Nanobody design against a bacterial plasmid stabilization protein

Target, a bacterial plasmid stabilization protein: MKWTIHIVKQAGKTLWRIPQKDRGYILHALQEMERDPFGGDVEWLKDQPATFRRRVGNWRILFDAAAKNRVIIILDIKRRVSKTY

Starting nanobody: QVQLVESGGALVQPGGSLRLSCAASGFTISSFSVRWYRQAPGKEREWVAGMIIVYGRTSYEDSVKGRFTISRDDARNTVYLQMNSLKPEDTAVYYCNVRFGPAYWGQGTQVTVSS

Folding the sequences together gives this model.
């Protein structure tokens, strides 16, 4: 039932630079994904360089999955683009 | 060696049907979400349809919705695209795609809809 989460180097660097409060929310979401990677606020991306996107407040976790192996690869962690100025 | 091979493309008349196959080798296709794309001459490649791994949910581009259906045969390690009510604008090379970090593509299969 538990999924293994691998975070690519670039996403890991981004996670470390995120403000501590928001990083805490993202780490919590990653723990939830170990039990059910698709139960949260997850969208299936149709034509993107990742298969899934999990929303966490103003942040987006981009990931791929291998279901038979129960493996998730975190490809990117992006901040939502706010209003254009 | 990871490989995807599309097949089943043919010349058909408008209103006809075809079933495309995307056969996987070197990995179990049912473990991954699968997408179908097509590229018509002089146009950019466009997403057509997809199937996600967890719930078997499918999604289709508006112009093919109701005419195209994705299915999967795990015993044959193959994903299909059933195409019904074909129109001339469906003419394209069709590709299947899987992602797990890098993307994996087949070489494509030509579908031509012409009277």
């Amino acid at each position: 039932m538990k999924w293994t989460i691998h975070i690519v180097k670039q996403a890991g660097k981004t996670l470390w630079r995120i403000p501590q409060k928001d990083r805490g929310y993202i780490l919590h979401a990653l723990q939830e994904m170990e039990r059910d990677p698709f139960g949260g606020d997850v969208e299936w991306l149709k034509d993107q360089p990742a298969t899934f996107r999990r929303r966490v407040g103003n942040w987006r976790i981009l990931f791929d999955a291998a279901a038979k192996n129960r493996v998730i690869i975190i490809l990117d962690i992006k901040r939502r683009v706010s209003k254009t100025y | 060696q990871v490989q995807l091979v599309e097949s089943g493309g043919a010349l058909v008349q408008p209103g006809g049907s075809l079933r495309l196959s995307c056969a996987a080798s070197g990995f179990t296709i049912s473990s991954f979400s699968v997408r179908w794309y097509r590229q018509a001459p002089g146009k950019e490649r466009e997403w057509v349809a997809g199937m996600i791994i967890v719930y078997g949910r499918t999604s289709y581009e508006d112009s093919v919705k109701g005419r195209f259906t994705i299915s999967r045969d795990d015993a044959r390690n193959t994903v299909y695209l059933q195409m019904n009510s074909l129109k001339p604008e469906d003419t394209a090379v069709y590709y299947c795609n899987v992602r797990f970090g890098p993307a994996y593509w087949g070489q494509g299969t030509q579908v031509t809809v012409s009277s």

All structures and binding effects described here, however plausible, are computed predictions rather than measurements.

1. G101K puts a long, charged side chain on a CDR3 glycine (numbering is sequential along each chain) whose backbone hydrogen bonds to target D64. The mutant's predicted engagement with the target fades sharply, and the starting nanobody remains the working design. No reliable bound arrangement emerges, perhaps because a backbone this close to the target leaves no room for lysine.

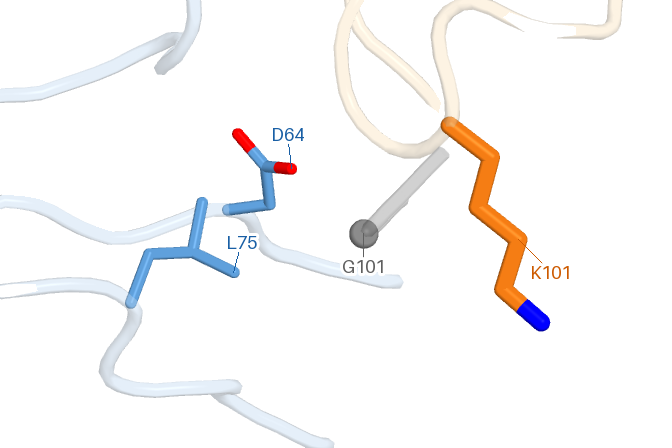
G101K overlaid on the working design's pose, with the old residue in gray, the new one in orange and target D64 and L75 in blue. Each close-up shows one of several predicted models, with close polar atoms joined by dashes; a bond that most other predictions lack is treated as absent in the text.

2. F32W enlarges a CDR1 ring that rests against target A66. The computed verdict on binding is strongly unfavorable. The mutant cannot be placed on the target with confidence, and the broader indole may be too bulky for this spot.

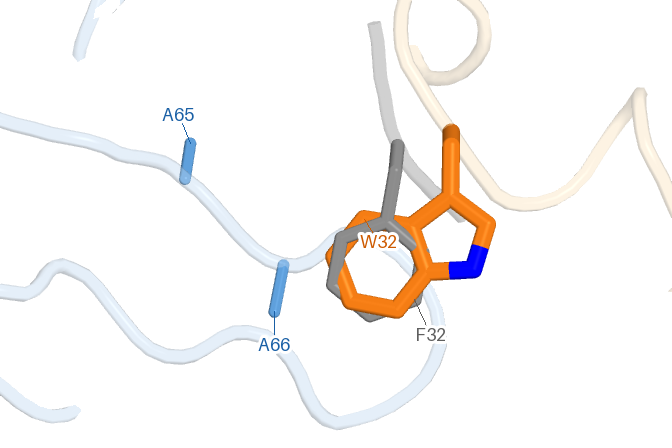
F32W beside target A65 and A66.

3. F100Y adds a hydroxyl to the CDR3 ring that contacts target D64, A65, A66, V71 and I73. This small change deserves attention because it is predicted to impair binding severely. The complex becomes uncertain. On this mostly nonpolar patch, the hydroxyl probably either clashes or is buried without a hydrogen-bond partner.

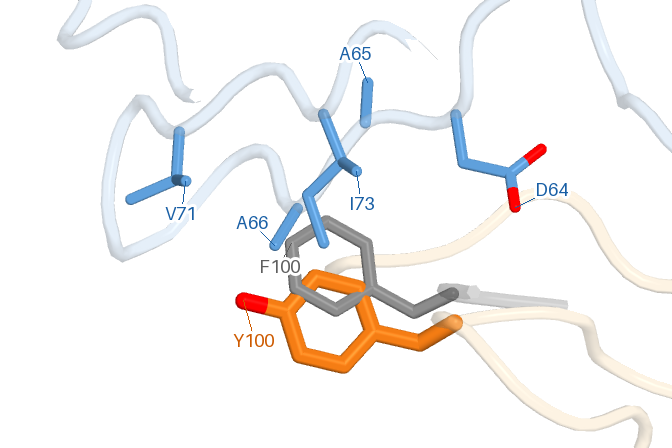
F100Y overlaid on the working design's pose, with target D64, A65, A66, V71 and I73.

4. F100S replaces the same ring, on the patch around target V71 and I73, with a small polar group. With this change, binding is expected to be far poorer. No dependable contacts can be assigned, but serine presumably leaves most of the hydrophobic surface uncovered.

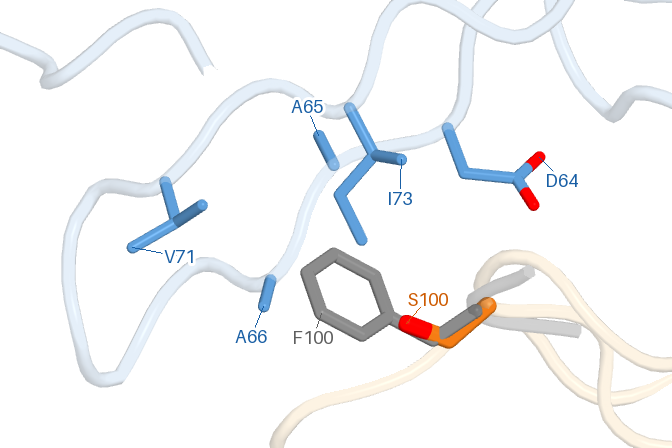
F100S facing target D64, A65, A66, V71 and I73.

5. M51F + F100L alters a CDR2 methionine that only grazes target W44 and swaps the ring on the target's V71 and I73 patch for leucine. Modelled engagement falls steeply, leaving no well-defined complex. Leucine keeps the hydrophobic character without the flat aromatic face, though this mutant alone cannot show which change is responsible.

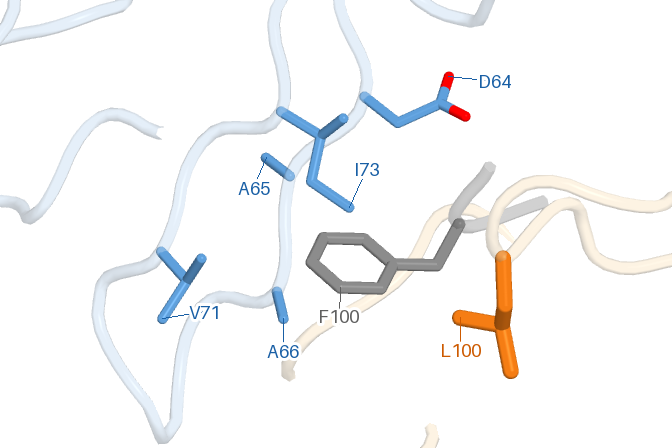
F100L overlaid on the working design's pose, near target D64, A66, V71 and I73.

6. G50S + G101V gives side chains to two binder glycines: G50 in CDR2, at the fringe of target W44, and G101, bonded through its backbone to target D64. The prediction for binding is highly unfavorable, and the nanobody's placement is unresolved. Crowding at position 101 would agree with G101K, but G50S may contribute too.

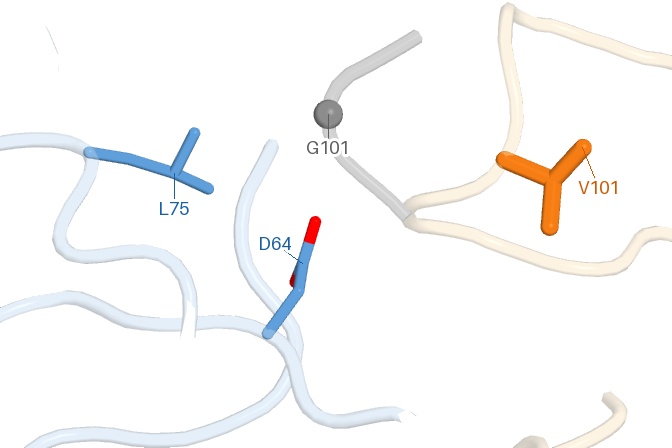
G101V overlaid on the working design's pose, with target D64 and L75.

7. I53R brings a positive charge to a CDR2 position that lies against target A65 and A67. The change is predicted to weaken binding greatly. With no trustworthy structure to inspect, a reasonable guess is that these alanines cannot compensate arginine for the water it would lose. Nearby target K68 may also repel it.

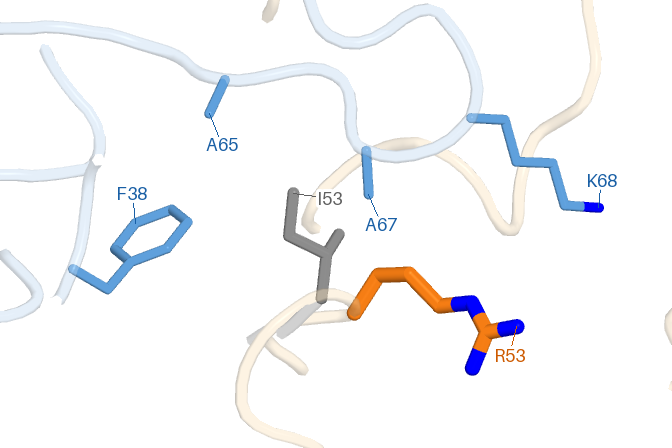
I53R among target F38, A65, A67 and K68.

8. F100D puts a carboxylate where the binder's ring meets target D64 and its nonpolar neighbors. If this change is made, binding is expected to be much poorer. No convincing complex forms in the model. Aspartate likely sacrifices hydrophobic packing while setting one negative charge beside another.

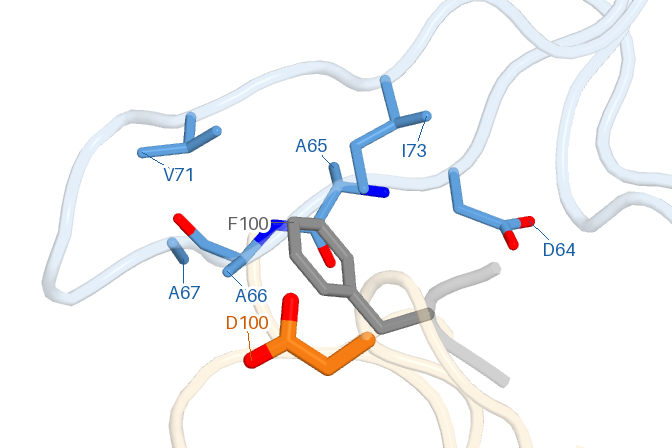
F100D overlaid on the working design's pose, with target D64 to A67, V71 and I73.

9. F100V substitutes a short, branched hydrophobe for the ring that covers target D64 to A66, V71 and I73. Predicted engagement drops heavily, and the bound orientation is unclear. Being nonpolar is apparently not enough, as valine probably cannot reach across the patch.

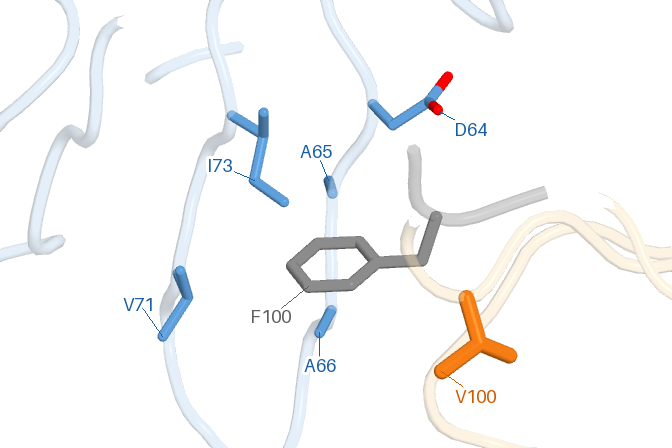
F100V overlaid on the working design's pose, near target A65, A66, V71 and I73.

10. F100L, now on its own, offers that same target patch a longer aliphatic side chain in place of the ring. The computed call is again strongly unfavorable, with no reliable pose. Leucine therefore suffices for a large predicted loss without M51F, which suggests that phenylalanine's shape matters.

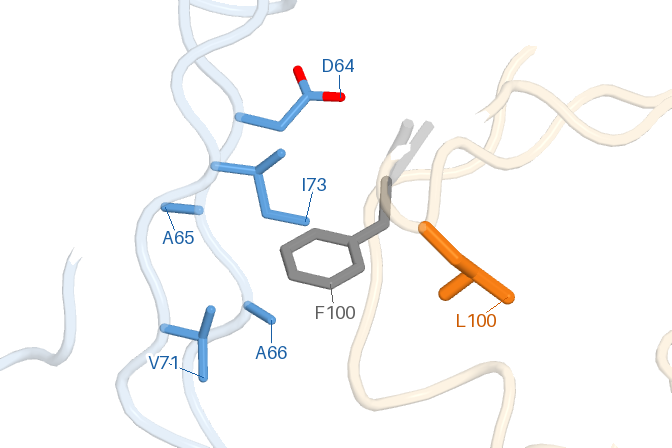
F100L against target D64, A65, A66, V71 and I73.

11. R35P + F100I changes that ring together with a CDR1 arginine that hydrogen bonds to the backbone of target L45, K46, Q48 and A50. The pair badly impairs modelled binding and leaves the interface undefined. Proline cannot donate those bonds and may distort the nanobody, while isoleucine lacks the ring, so either change could account for the loss.

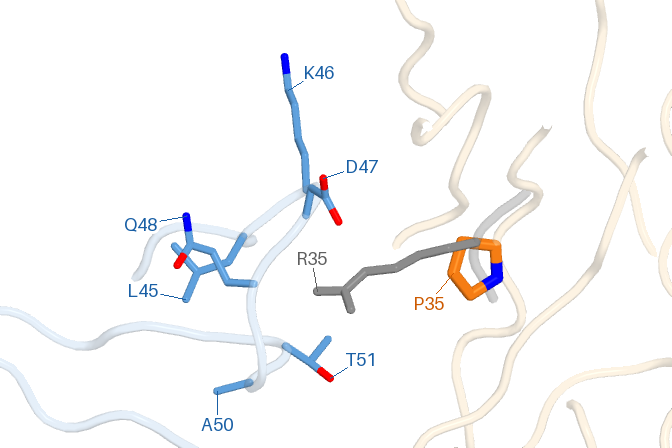
R35P overlaid on the working design's pose, with target L45 to Q48, A50 and T51.

12. S33N + I52N introduces two asparagines. S33 in CDR1 only brushes target T51 and F52, while I52 in CDR2 sits against target W44 and F52. With both changes, binding is expected to be better, and this mutant becomes the working design. N33 now rests on target T51, N52 keeps target W44 but gives up F52, and binder S59 gains contact with target K46. Amides may suit this partly polar surface, although neither change can be credited separately.

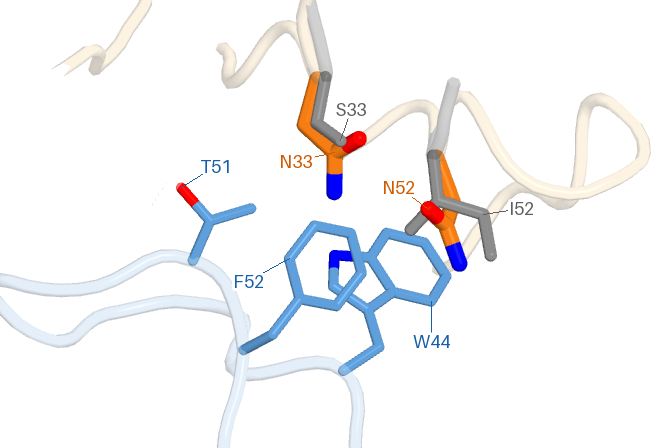
S33N + I52N with target W44, T51 and F52.

13. Y55N shrinks a CDR2 residue that has no lasting contact with the target. Predicted engagement strengthens, and the change joins the working design. N55 makes no steady contact either, while binder F32 picks up target A65. Local contacts do not explain the gain, which may come indirectly from a shift in loop shape.

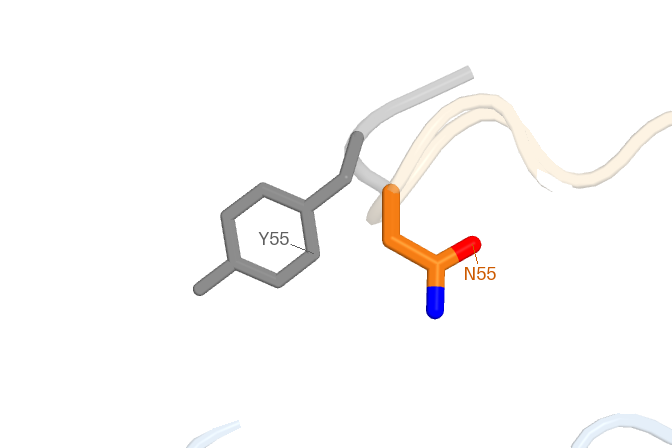
Y55N, with no target residue close enough to be drawn.

14. S31P alters a CDR1 serine that lies against target K68, hydrogen bonds to the backbone of target A67 and K68, and pairs its own backbone with that of A67. The computed effect on binding is very unfavorable, and no clear binding mode remains. Proline has neither a hydroxyl nor a backbone NH and restricts the loop, so it probably dismantles this network.

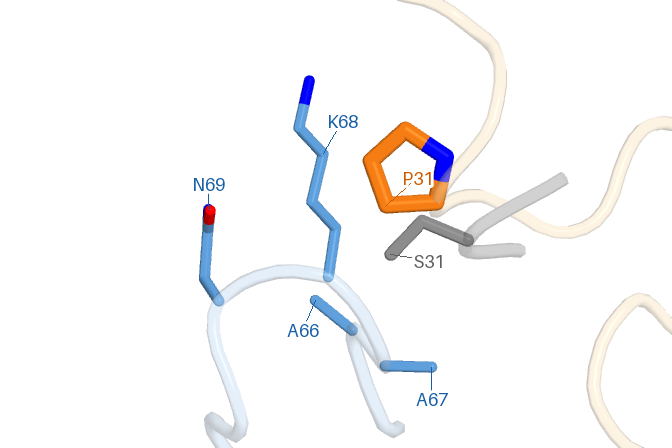
S31P beside target A66, A67, K68 and N69.

15. R57E reverses the charge of a CDR2 residue in marginal contact with target W44. The change is of interest because it improves predicted binding, and it is carried into the working design. E57 settles against W44 without forming a salt bridge. The shorter side chain may fit the indole better, and a broader electrostatic effect is also possible.

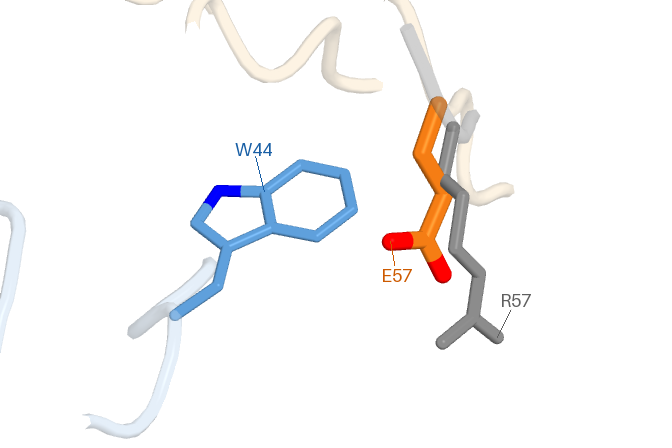
R57E next to target W44.

16. T28F + F100S adds a ring in CDR1, where T28 now only skims target K68, and removes the one covering target V71 and I73. If both changes are made, binding is expected to be far poorer. The complex is too uncertain to interpret. F100S alone gives a large predicted loss in the starting nanobody, and neither T28F nor the adopted changes appear to rescue it.

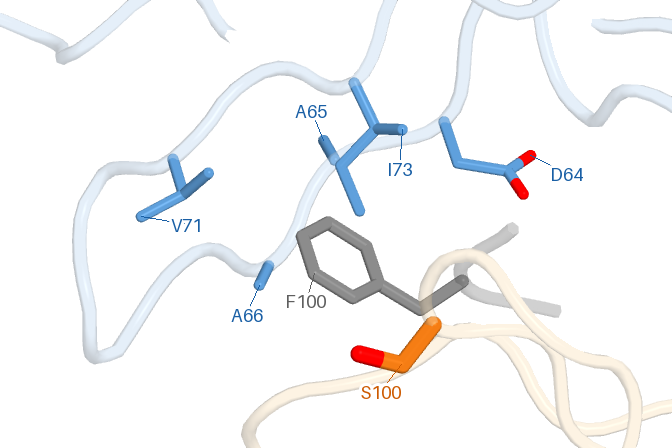
F100S with target D64, A65, A66, V71 and I73.

17. T28D + I53F places an acid at the binder's glancing contact with target K68, and a ring where I53 touches target A67. Modelled engagement remains about steady, so neither change is kept. D28 forms a salt bridge with target K68, F53 spreads over target F38, F52, A65 and A67, and binder S31 adds packing against A67. The extra contacts may be offset by the cost of shedding water, or the two changes may cancel.

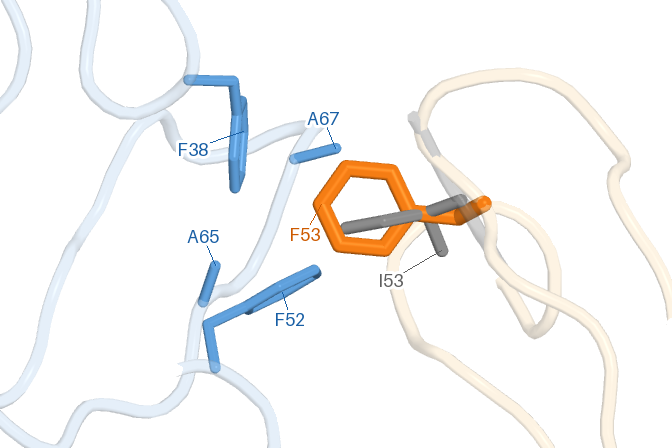
I53F among target F38, F52, A65 and A67.

18. F32V trims the CDR1 ring that now contacts target A65 and A66. The computed call is roughly neutral, and the working design keeps F32. V32 retains only A66, while binder S31 loses its packing against target A66, as does F100 against target D64. Taken with F32W, this suggests that the position accepts a smaller hydrophobe more readily than a larger one.

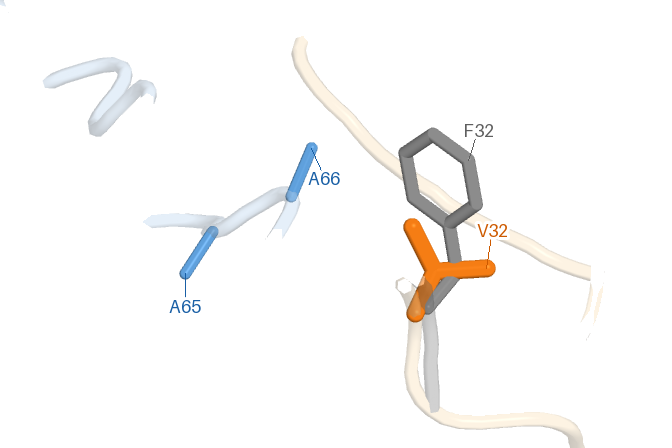
F32V beside target A65 and A66.

The best design overall is mutant 15, which carries S33N + I52N + Y55N + R57E. Its interface is confidently modelled, and it is predicted to bind far better than the starting nanobody.

Final nanobody: QVQLVESGGALVQPGGSLRLSCAASGFTISSFNVRWYRQAPGKEREWVAGMNIVNGETSYEDSVKGRFTISRDDARNTVYLQMNSLKPEDTAVYYCNVRFGPAYWGQGTQVTVSS

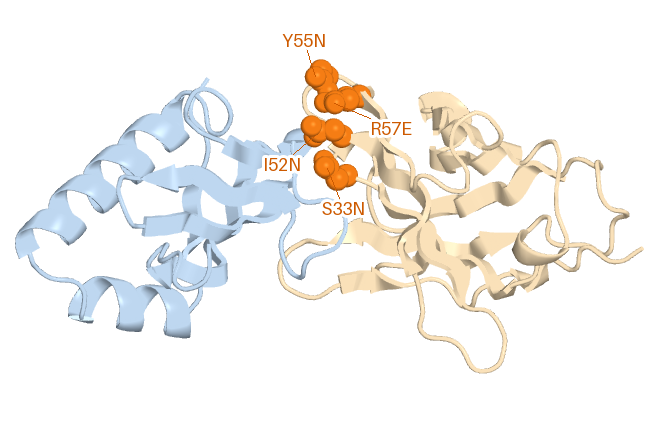
The whole final complex, with the target in pale blue, the binder in pale orange and the side chains that differ from the start as orange spheres.

Against this target, the predictions most clearly favor phenylalanine at binder position 100, covering target D64, A65, A66, V71 and I73. Tyrosine, leucine, valine, serine and aspartate each bring a large predicted loss. Next to it, G101 is best left without a side chain, its backbone bonded to target D64.

The predictions also favor keeping hydrogen bonds to the target's backbone, from S31 to target A67 and K68 and from R35 to the target's L45 to A50 loop. Proline is best avoided at both, though R35P appears only in a pair. Binder Y37, W47 and R99 also engage that loop, and R99 forms a salt bridge with target D64 in the final model, but these positions are untested.

Binder positions 32 and 53 appear to want nonpolar side chains: phenylalanine or valine rather than tryptophan at 32, and isoleucine or possibly phenylalanine rather than arginine at 53. The predicted gains come from polar residues elsewhere in CDR1 and CDR2: N33 and N52 together against target T51 and W44, E57 against W44, and N55 away from direct contact. Additional contacts alone do not ensure better predicted binding.